The target was a DUF4833 domain-containing protein from Bacteroidota. Its site combined a helical patch rich in aromatic and aliphatic side chains, a polar stretch of strands and loops, and a tryptophan-bearing loop near the C-terminus. Every structure and every statement about binding here came from computation, and none from experiment.

The target's sequence was: MIRTVLFFLVFLALRATPGQAQSTAATDVPALPNGRPAHYKTPPKTKNRLFFIQRNLNQNTIVYDAKLNADGSFQSDPIDAYWLRYGSTGERKELTWLQRTFAYGYNAKRDKKNGSYWVTLTAWDGRKIHLHKDSSGKPVATLTIDGKYARLDYIWVYADNSGTWPKVFHVDLHGTDMLTGRPVFERIKN

The starting design, a 64-residue minibinder, was: SQMEAHFKATTPDEAREILRDIQGFEPDDPVGKKILSKITDKEIMGYLKTLKKIARAKEEAKKQ

The two are predicted to dock like this:
């Protein structure tokens, strides 16, 4: 797979270059420009909700839910990713094959020792996400955010469309520190 | 194959529709329309060629 070509040509909304991250660890969520606006709807938290992705160019939201068997173990295809169409009526819509394959899908590799999964997003494989259970048995998706072990709550993608081709300027990771319960934040500039 | 079913596009406008789909814009979304209208026919056909190459590579990896 030619990652550089995939990175620049296919995934407008999530193709932030890994490299320069700005840490804002001194405050909870800083008042940086071009963050997620307050008028964007936050998807309701459901039993199995992991995280969601929102983008400035489109209010339609991609949510990621854990898929569990009746016994509480993860299914072999462990994430249900779908649209909430907040650009219109907010109804659920399935991802198309093209959307799963080139933008909003994921790859998951099972950890045989404990039945958790290591997940990379199709559009962004710069960090591995750990899909597992927290101490209360609730499914969670964790990764490093600003050097901290954190639950991923959502990703905000900011793209500029002033030129002939939209460019992702940054991706904001919003999470919760798994040790302290405090908000964590990291902006990854393209 | 899934690749053949999804990549029957042969014209620039058909290729723009594939990009609109991948990006998740509604057909009548004015932001999406503006973005797609700025992309030249040469550019969008180049994207289609790249997408087909990526899709074929993914399909070949599955045959292993």
């Amino acid at each position: 797979m030619i990652r550089t070509v995939l990175f620049f040509l296919v995934f407008l909304a999530l193709r932030a270059t890994p490299g320069q991250a700005q840490s804002t660890a001194a405050t909870d969520v800083p008042a940086l420009p071009n963050g997620r606006p307050a008028h964007y709807k936050t998807p309701p938290k459901t039993k199995n909700r992991l995280f969601f992705i929102q983008r400035n160019l489109n209010q339609n939201t991609i949510v990621y839910d854990a898929k569990l068997n009746a016994d509480g173990s993860f299914q072999s295809d462990p994430i249900d990713a779908y649209w909430l169409r907040y650009g219109s009526t907010g109804e659920r819509k399935e991802l198309t094959w093209l959307q799963r394959t080139f933008a909003y899908g994921y790859n998951a590799k099972r950890d045989k020792k404990n039945g958790s999964y290591w997940v990379t997003l199709t559009a962004w494989d710069g960090r591995k996400i750990h899909l597992h259970k927290d101490s209360s048995g609730k499914p969670v998706a964790t990764l490093t955010i600003d050097g901290k072990y954190a639950r991923l709550d959502y990703i905000w993608v900011y793209a500029d469309n002033s030129g002939t081709w939209p460019k992702v300027f940054h991706v904001d990771l919003h999470g919760t520190d798994m040790l302290t319960g405090r908000p964590v934040f990291e902006r990854i500039k393209n | 194959s899934q690749m053949e079913a999804h990549f029957k596009a042969t014209t620039p406008d058909e290729a723009r529709e594939i990009l609109r789909d991948i990006q998740g814009f509604e057909p009548d979304d004015p932001v999406g329309k503006k973005i797609l209208s700025k992309i030249t026919d040469k550019e969008i056909m180049g994207y289609l060629k790249t997408l087909k190459k990526i899709a074929r590579a993914k399909e070949e990896a599955k045959k292993q």

In the starting model, the binder's first, second and fourth helices gathered around the target's Trp97, Leu98 and Phe102. The loop after its second helix lay against the target's Leu57, Asn58 and Arg85, while its third helix and the residues beyond met the target loop from Asn161 to Pro166. Each variant was made from the best design so far, the template, and compared with it.

The first variant, with arginine in place of the binder's Glu26, was predicted to be a much weaker binder than the template. The glutamate had formed a salt bridge with the target's Arg85. Arginine found a new partner in the target's Glu91, but it also brought a positive charge up against Arg85, and the backbone hydrogen bond from the binder's Gly24 to the target's Asn58 disappeared. Trading attraction for repulsion probably cost more than the new salt bridge returned, and Glu26 stayed.

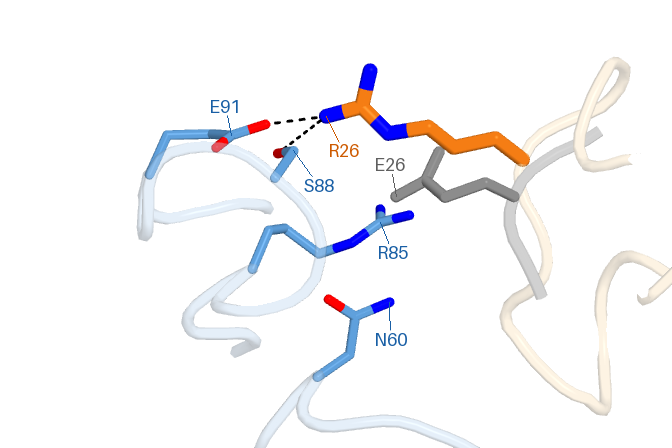
Arginine in place of the binder's Glu26, with the old side chain in gray, the new one in orange, and the target's Asn60, Arg85, Ser88 and Glu91 in blue. Only one of the repeated predictions is pictured each time, with dashes for its possible hydrogen bonds; the text counts only contacts that most of the models share.

The next variant put histidine in place of the binder's Phe7, proline in place of Glu26, leucine in place of Ile35 and threonine in place of Ile39. Predicted affinity declined steeply. His7 had no lasting contact where phenylalanine had rested on the target's Phe102, and Pro26 could make no salt bridge with Arg85. Leu35 and Thr39 only grazed the target loop where the isoleucines had packed against Asn161, Pro166 and Trp165. With several regions loosened at once, no single change could be blamed, and none was kept.

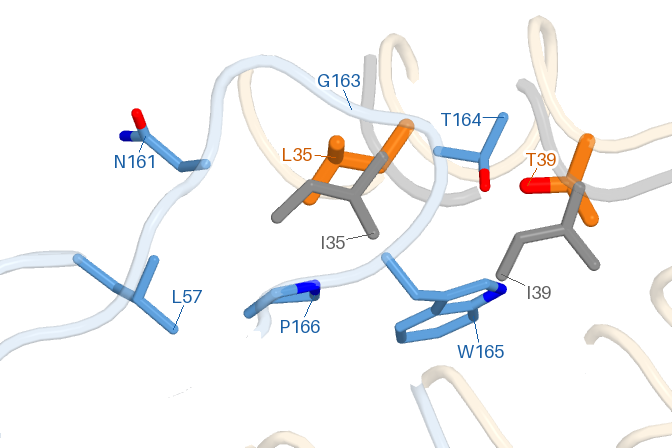
Leucine in place of the binder's Ile35 and threonine in place of Ile39, with the target's Leu57, Asn161, Gly163, Thr164, Trp165 and Pro166.

With aspartate in place of the binder's Glu26, the modelled complex showed improved binding. The shorter acid preserved the salt bridge to the target's Arg85 and added a hydrogen bond to Asn60. Nearby, the backbone of the binder's Gly24 gained hydrogen bonds to the target's Asn60 and Arg85. In this setting, keeping the charge on a shorter side chain seemed to let the loop settle more snugly. This variant became the template.

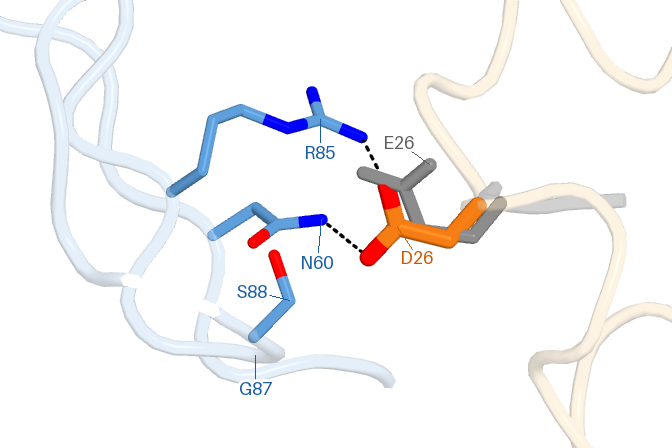
Aspartate in place of the binder's Glu26, with the target's Asn60, Arg85, Gly87 and Ser88.

Phenylalanine in place of the binder's Tyr47 gave predicted binding that paralleled the template's. Either ring, projecting from the fourth helix, packed against the target's Trp165. The tyrosine hydroxyl had made no hydrogen bond to the target, so the ring was presumably the useful part. The template kept its tyrosine.

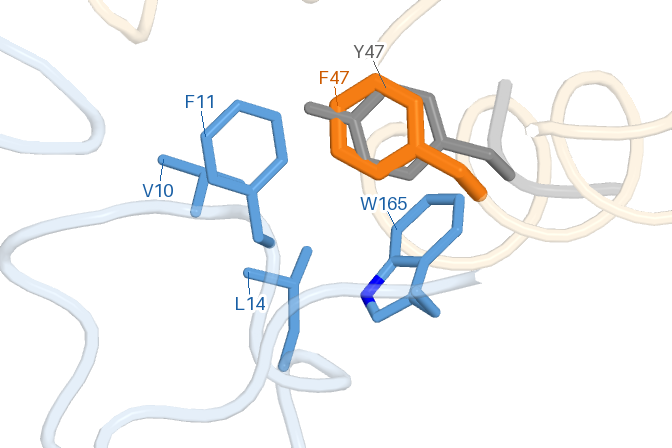
Phenylalanine in place of the binder's Tyr47, with the target's Val10, Phe11, Leu14 and Trp165.

A variant with methionine in place of the binder's Gly24 was computed to be an equivalent binder. Glycine had engaged the target through its backbone alone, whereas methionine reached the target's Ile62, Trp83, Gln99 and Tyr104. The backbone still bonded to Asn60 but exchanged Arg85 for Asn58, and the binder's Asp21 lost its packing on the target's Thr96 and Leu98. There was evidently room for a side chain, but filling it brought no net gain, and the change was not adopted.

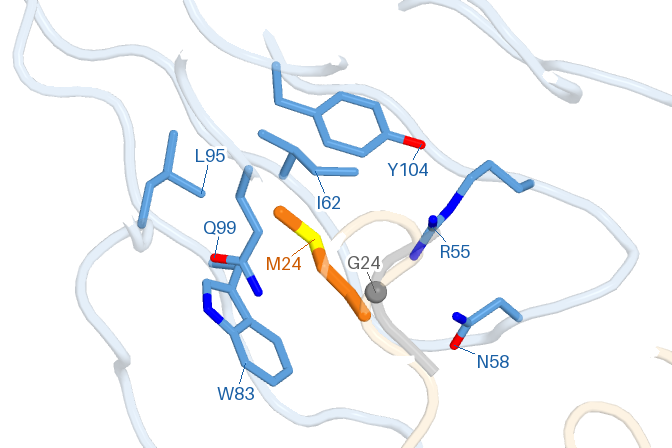
Methionine in place of the binder's Gly24, with target residues including Asn58, Ile62, Trp83, Gln99 and Tyr104.

Next came threonine in place of both Gln23 and Gly24 of the binder, tyrosine in place of Phe25 and phenylalanine in place of Lys58. Predicted affinity did not depart from the template's. Thr23 kept the backbone bond to the target's Arg55 and added one to Asn58. Thr24 hydrogen-bonded to Arg55 and occupied much the same space as methionine had. Tyr25 added a bond to the backbone of the target's Leu57, and Phe58 rested on Thr101 as the lysine had. Meanwhile the binder's Gln2 let go of the target's Trp97. Gains and losses may have cancelled, and the template stood.

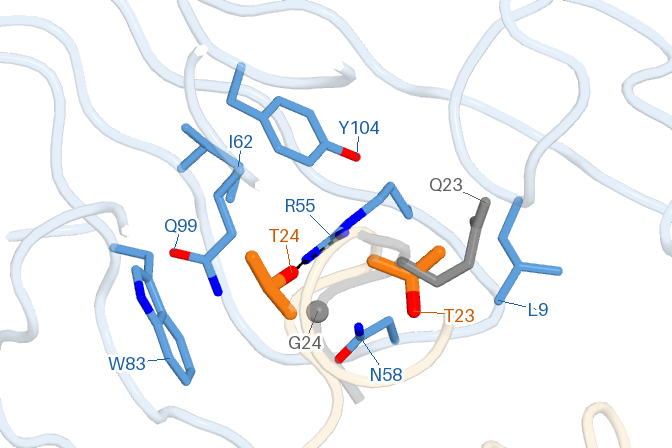
Threonine in place of the binder's Gln23 and Gly24, with target residues including Arg55, Asn58, Ile62, Trp83, Gln99 and Tyr104.

Once leucine was put in place of the binder's Phe7, the complex showed better predicted binding. From the first helix, phenylalanine had touched only the target's Phe102, while leucine packed on both Phe102 and Leu98. A branched aliphatic side chain apparently fitted this hydrophobic surface better than a flat ring. Leu7 joined Asp26 in the template.

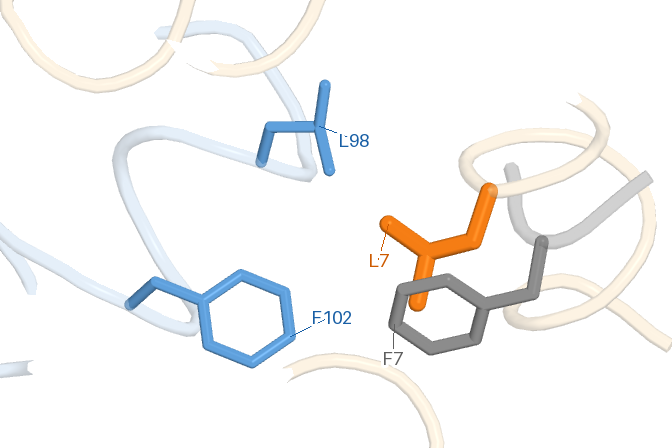
Leucine in place of the binder's Phe7, with the target's Leu98 and Phe102.

Isoleucine in place of the binder's Leu51 underperformed the template in predicted binding. This fourth-helix residue still packed on the target's Phe102, but the binder shifted as a whole. Its Ile18 left the target's Leu98 and its Leu19 left Trp165, while new contacts formed with the target's Trp97 and Val5. Isoleucine branches closer to the backbone than leucine, and that difference in shape may have disturbed how the helices sat. Leu51 was retained.

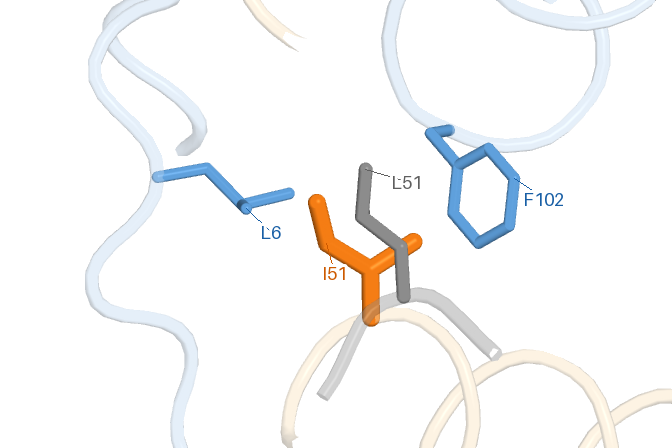
Isoleucine in place of the binder's Leu51, with the target's Leu6 and Phe102.

Methionine in place of the binder's Gly24, now tried alongside Leu7, was predicted to bind as well as the template. It again packed against the target's Ile62, Trp83, Gln99 and Tyr104, and the backbone kept its bonds to Asn58 and Asn60 while giving up Arg85. This time Asp21 kept its packing, so that earlier loss was unlikely to be the whole reason methionine had added nothing. Glycine remained.

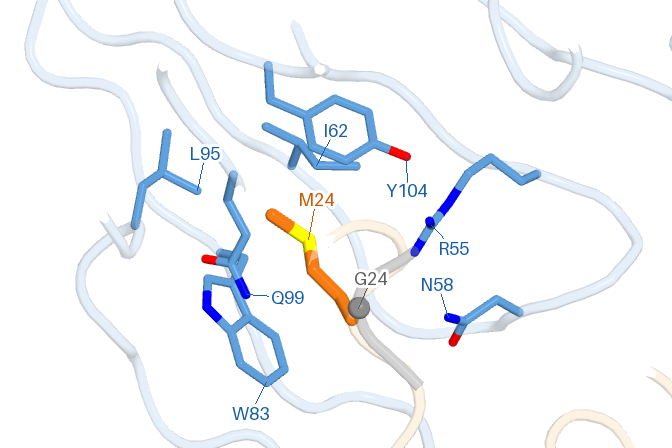
Methionine in place of Gly24 in the Leu7 binder, with target residues including Asn58, Ile62, Trp83, Gln99 and Tyr104.

For methionine in place of the binder's Gln23, computed affinity stayed level with the template's. This residue, at the end of the second helix, bonded to the target's Arg55 and Tyr104 through its backbone, and methionine did the same. That probably explained the tolerance, since main-chain bonds can survive a swap of side chain. The change was not carried forward.

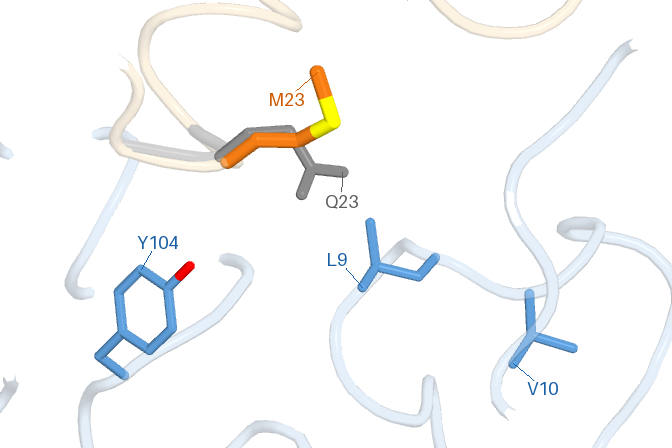
Methionine in place of the binder's Gln23, with the target's Leu9, Val10 and Tyr104.

Another variant combined leucine in place of the binder's His6, asparagine in place of Gly24, glutamate in place of Asp26 and phenylalanine in place of Tyr47. The complex was predicted to bind more tightly. Histidine had lain on the target's Trp97 and Leu98, whereas leucine spanned Trp97 and Phe102, and the neighboring Leu7 gave up its own contact with Phe102. The binder's Gln2 gained hydrogen bonds to the backbone of the target's Trp97 and Leu98.

In the binder's loop, Asn24 packed on the target's Trp83 and kept the backbone bonds to Asn58 and Asn60, though not to Arg85. Glu26 held the Arg85 salt bridge and added hydrogen bonds to Asn60 and Ser88. Phe47, like the tyrosine, touched the target's Leu6 and Trp165. A more hydrophobic first helix was a plausible source of the gain, but the changes arrived together and the credit could not be divided. All four entered the template.

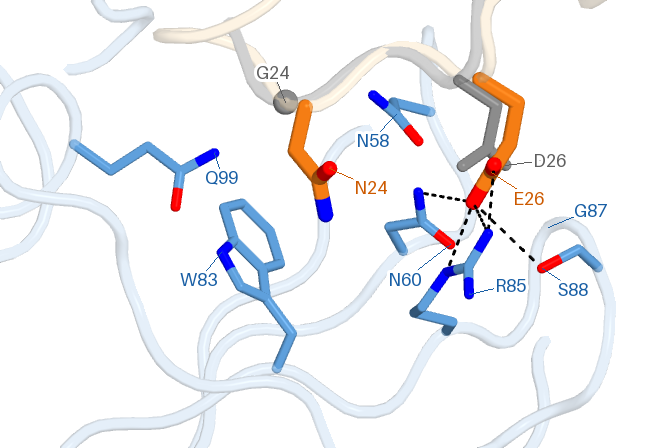
Asparagine in place of the binder's Gly24 and glutamate in place of Asp26, with target residues including Asn58, Asn60, Trp83, Arg85 and Ser88.

Tyrosine in place of the binder's Asp21 fell far short of the template in predicted binding. From the second helix, aspartate had hydrogen-bonded to the target's Thr96 and Gln99 and packed against Thr96 and Leu98. Small acids are well suited to such polar groups near the start of a helix. Tyrosine kept only the backbone bond to Gln99, and the binder moved, its Gln23 losing bonds to the target's Arg55 and Asn58. The bulky ring probably could neither fit the spot nor replace the carboxylate, and Asp21 stayed.

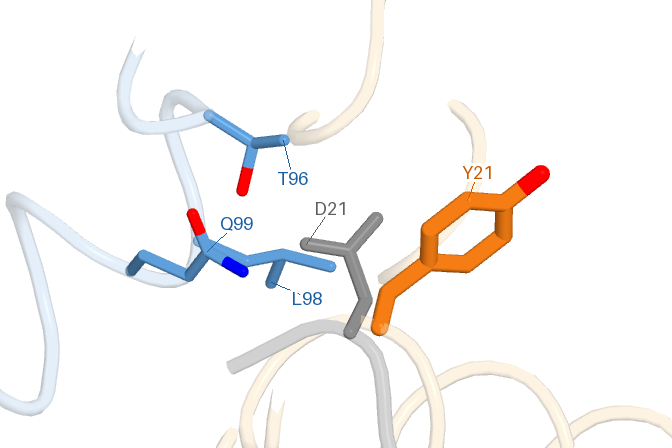
Tyrosine in place of the binder's Asp21, with the target's Thr96, Leu98 and Gln99.

A variant carrying lysine in place of the binder's Leu6, valine in place of Ile22, glutamate in place of Phe25 and valine in place of Leu51 was predicted to be a far weaker binder. It could not be placed reliably on the target, so its contacts were unknown. In the template, the binder's Leu6, Ile22 and Leu51 had all converged on the target's Phe102, and Phe25 had rested on Asn58. Shrinking some of these hydrophobic side chains and charging the others likely undid the interface's core, though the individual effects could not be separated. The template was unchanged.

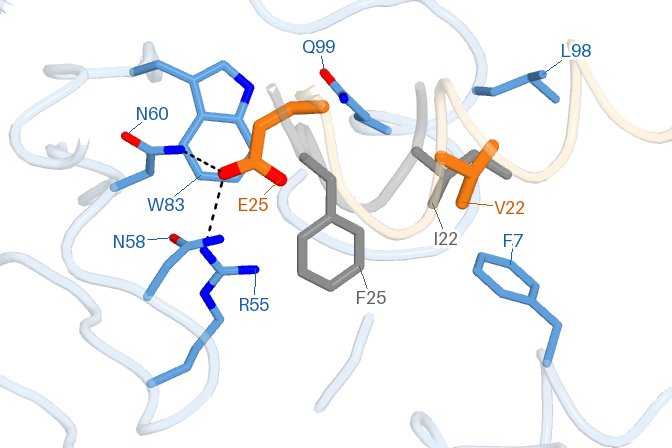
Valine in place of the binder's Ile22 and glutamate in place of Phe25, with target residues including Arg55, Asn58, Asn60, Trp83, Leu98 and Gln99.

With aspartate in place of the binder's Glu26 in this newer template, predicted affinity held steady. The salt bridge to the target's Arg85 survived and the bonds to Asn60 and Ser88 went, while the binder's Asn24 gained a hydrogen bond to Arg85. Aspartate's earlier advantage therefore seemed to depend on its surroundings, and glutamate's return was unlikely to explain the combined variant's gain. Glu26 was kept.

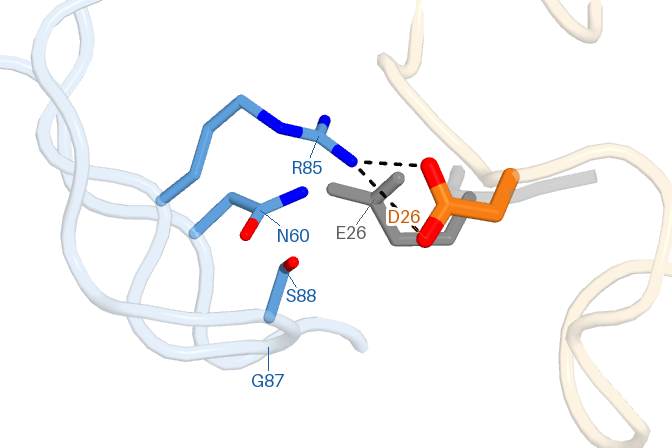
Aspartate in place of Glu26 in the Asn24 binder, with the target's Asn60, Arg85, Gly87 and Ser88.

With tyrosine in place of the binder's Lys38, the modelled complex showed severely impaired binding. Lysine had reached from the third helix to hydrogen-bond with the backbone of the target's Asn161 and Gly163, whereas tyrosine merely lay against Gly163 and Thr164. The binder's Glu43 also lost its bond to the target's Thr164, and Ile35 left Leu57. A flexible amine can serve several exposed carbonyls at once, which a rigid ring presumably could not. Lys38 was retained.

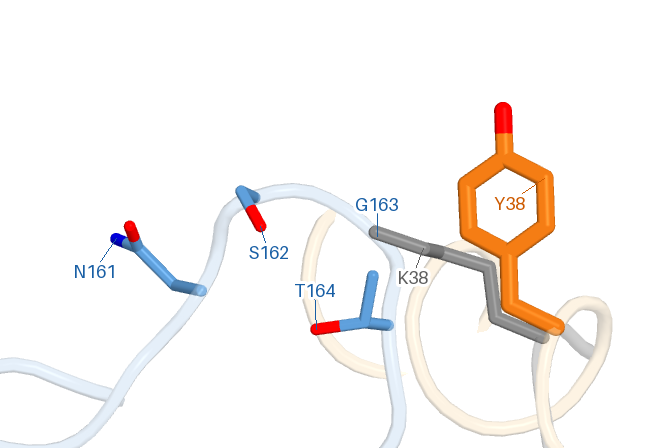
Tyrosine in place of the binder's Lys38, with the target's Asn161, Ser162, Gly163 and Thr164.

The best design overall was the template that emerged from the combined changes at positions 6, 24, 26 and 47. It differed from the start at Leu6, Leu7, Asn24 and Phe47, with position 26 back at glutamate. Its interface was modelled with confidence, and it was predicted to bind far better than the starting design.

Its sequence was: SQMEALLKATTPDEAREILRDIQNFEPDDPVGKKILSKITDKEIMGFLKTLKKIARAKEEAKKQ

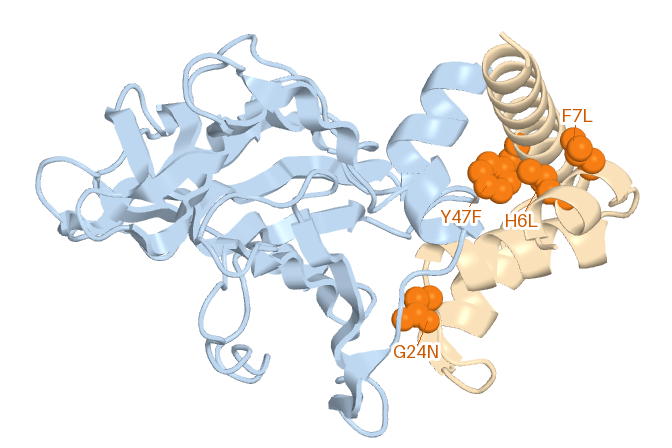
The whole final complex, with the target in pale blue, the binder in pale orange and the side chains that differ from the start as orange spheres.

Taken together, the predictions favored a well-fitted hydrophobic face against the target's Trp97, Leu98 and Phe102, supplied by the binder's Leu6, Ile18, Ile22, Leu51 and Ile54. Shape mattered, with leucine preferred to phenylalanine at binder position 7 and to isoleucine at 51. Around that core they favored aspartate at 21 for the target's Thr96 and Gln99, either acid at 26 for Arg85, and lysine at 38 for the backbone of Asn161 and Gly163. Binder positions 23 and 24 bonded largely through their backbone and tolerated varied side chains, and either phenylalanine or tyrosine at 47 suited the target's Trp165. The predictions argued against a positive charge facing Arg85, against bulky rings replacing the polar anchors at 21 and 38, and, on the evidence of combined changes only, against shrinking the binder's hydrophobic contact residues or making them polar.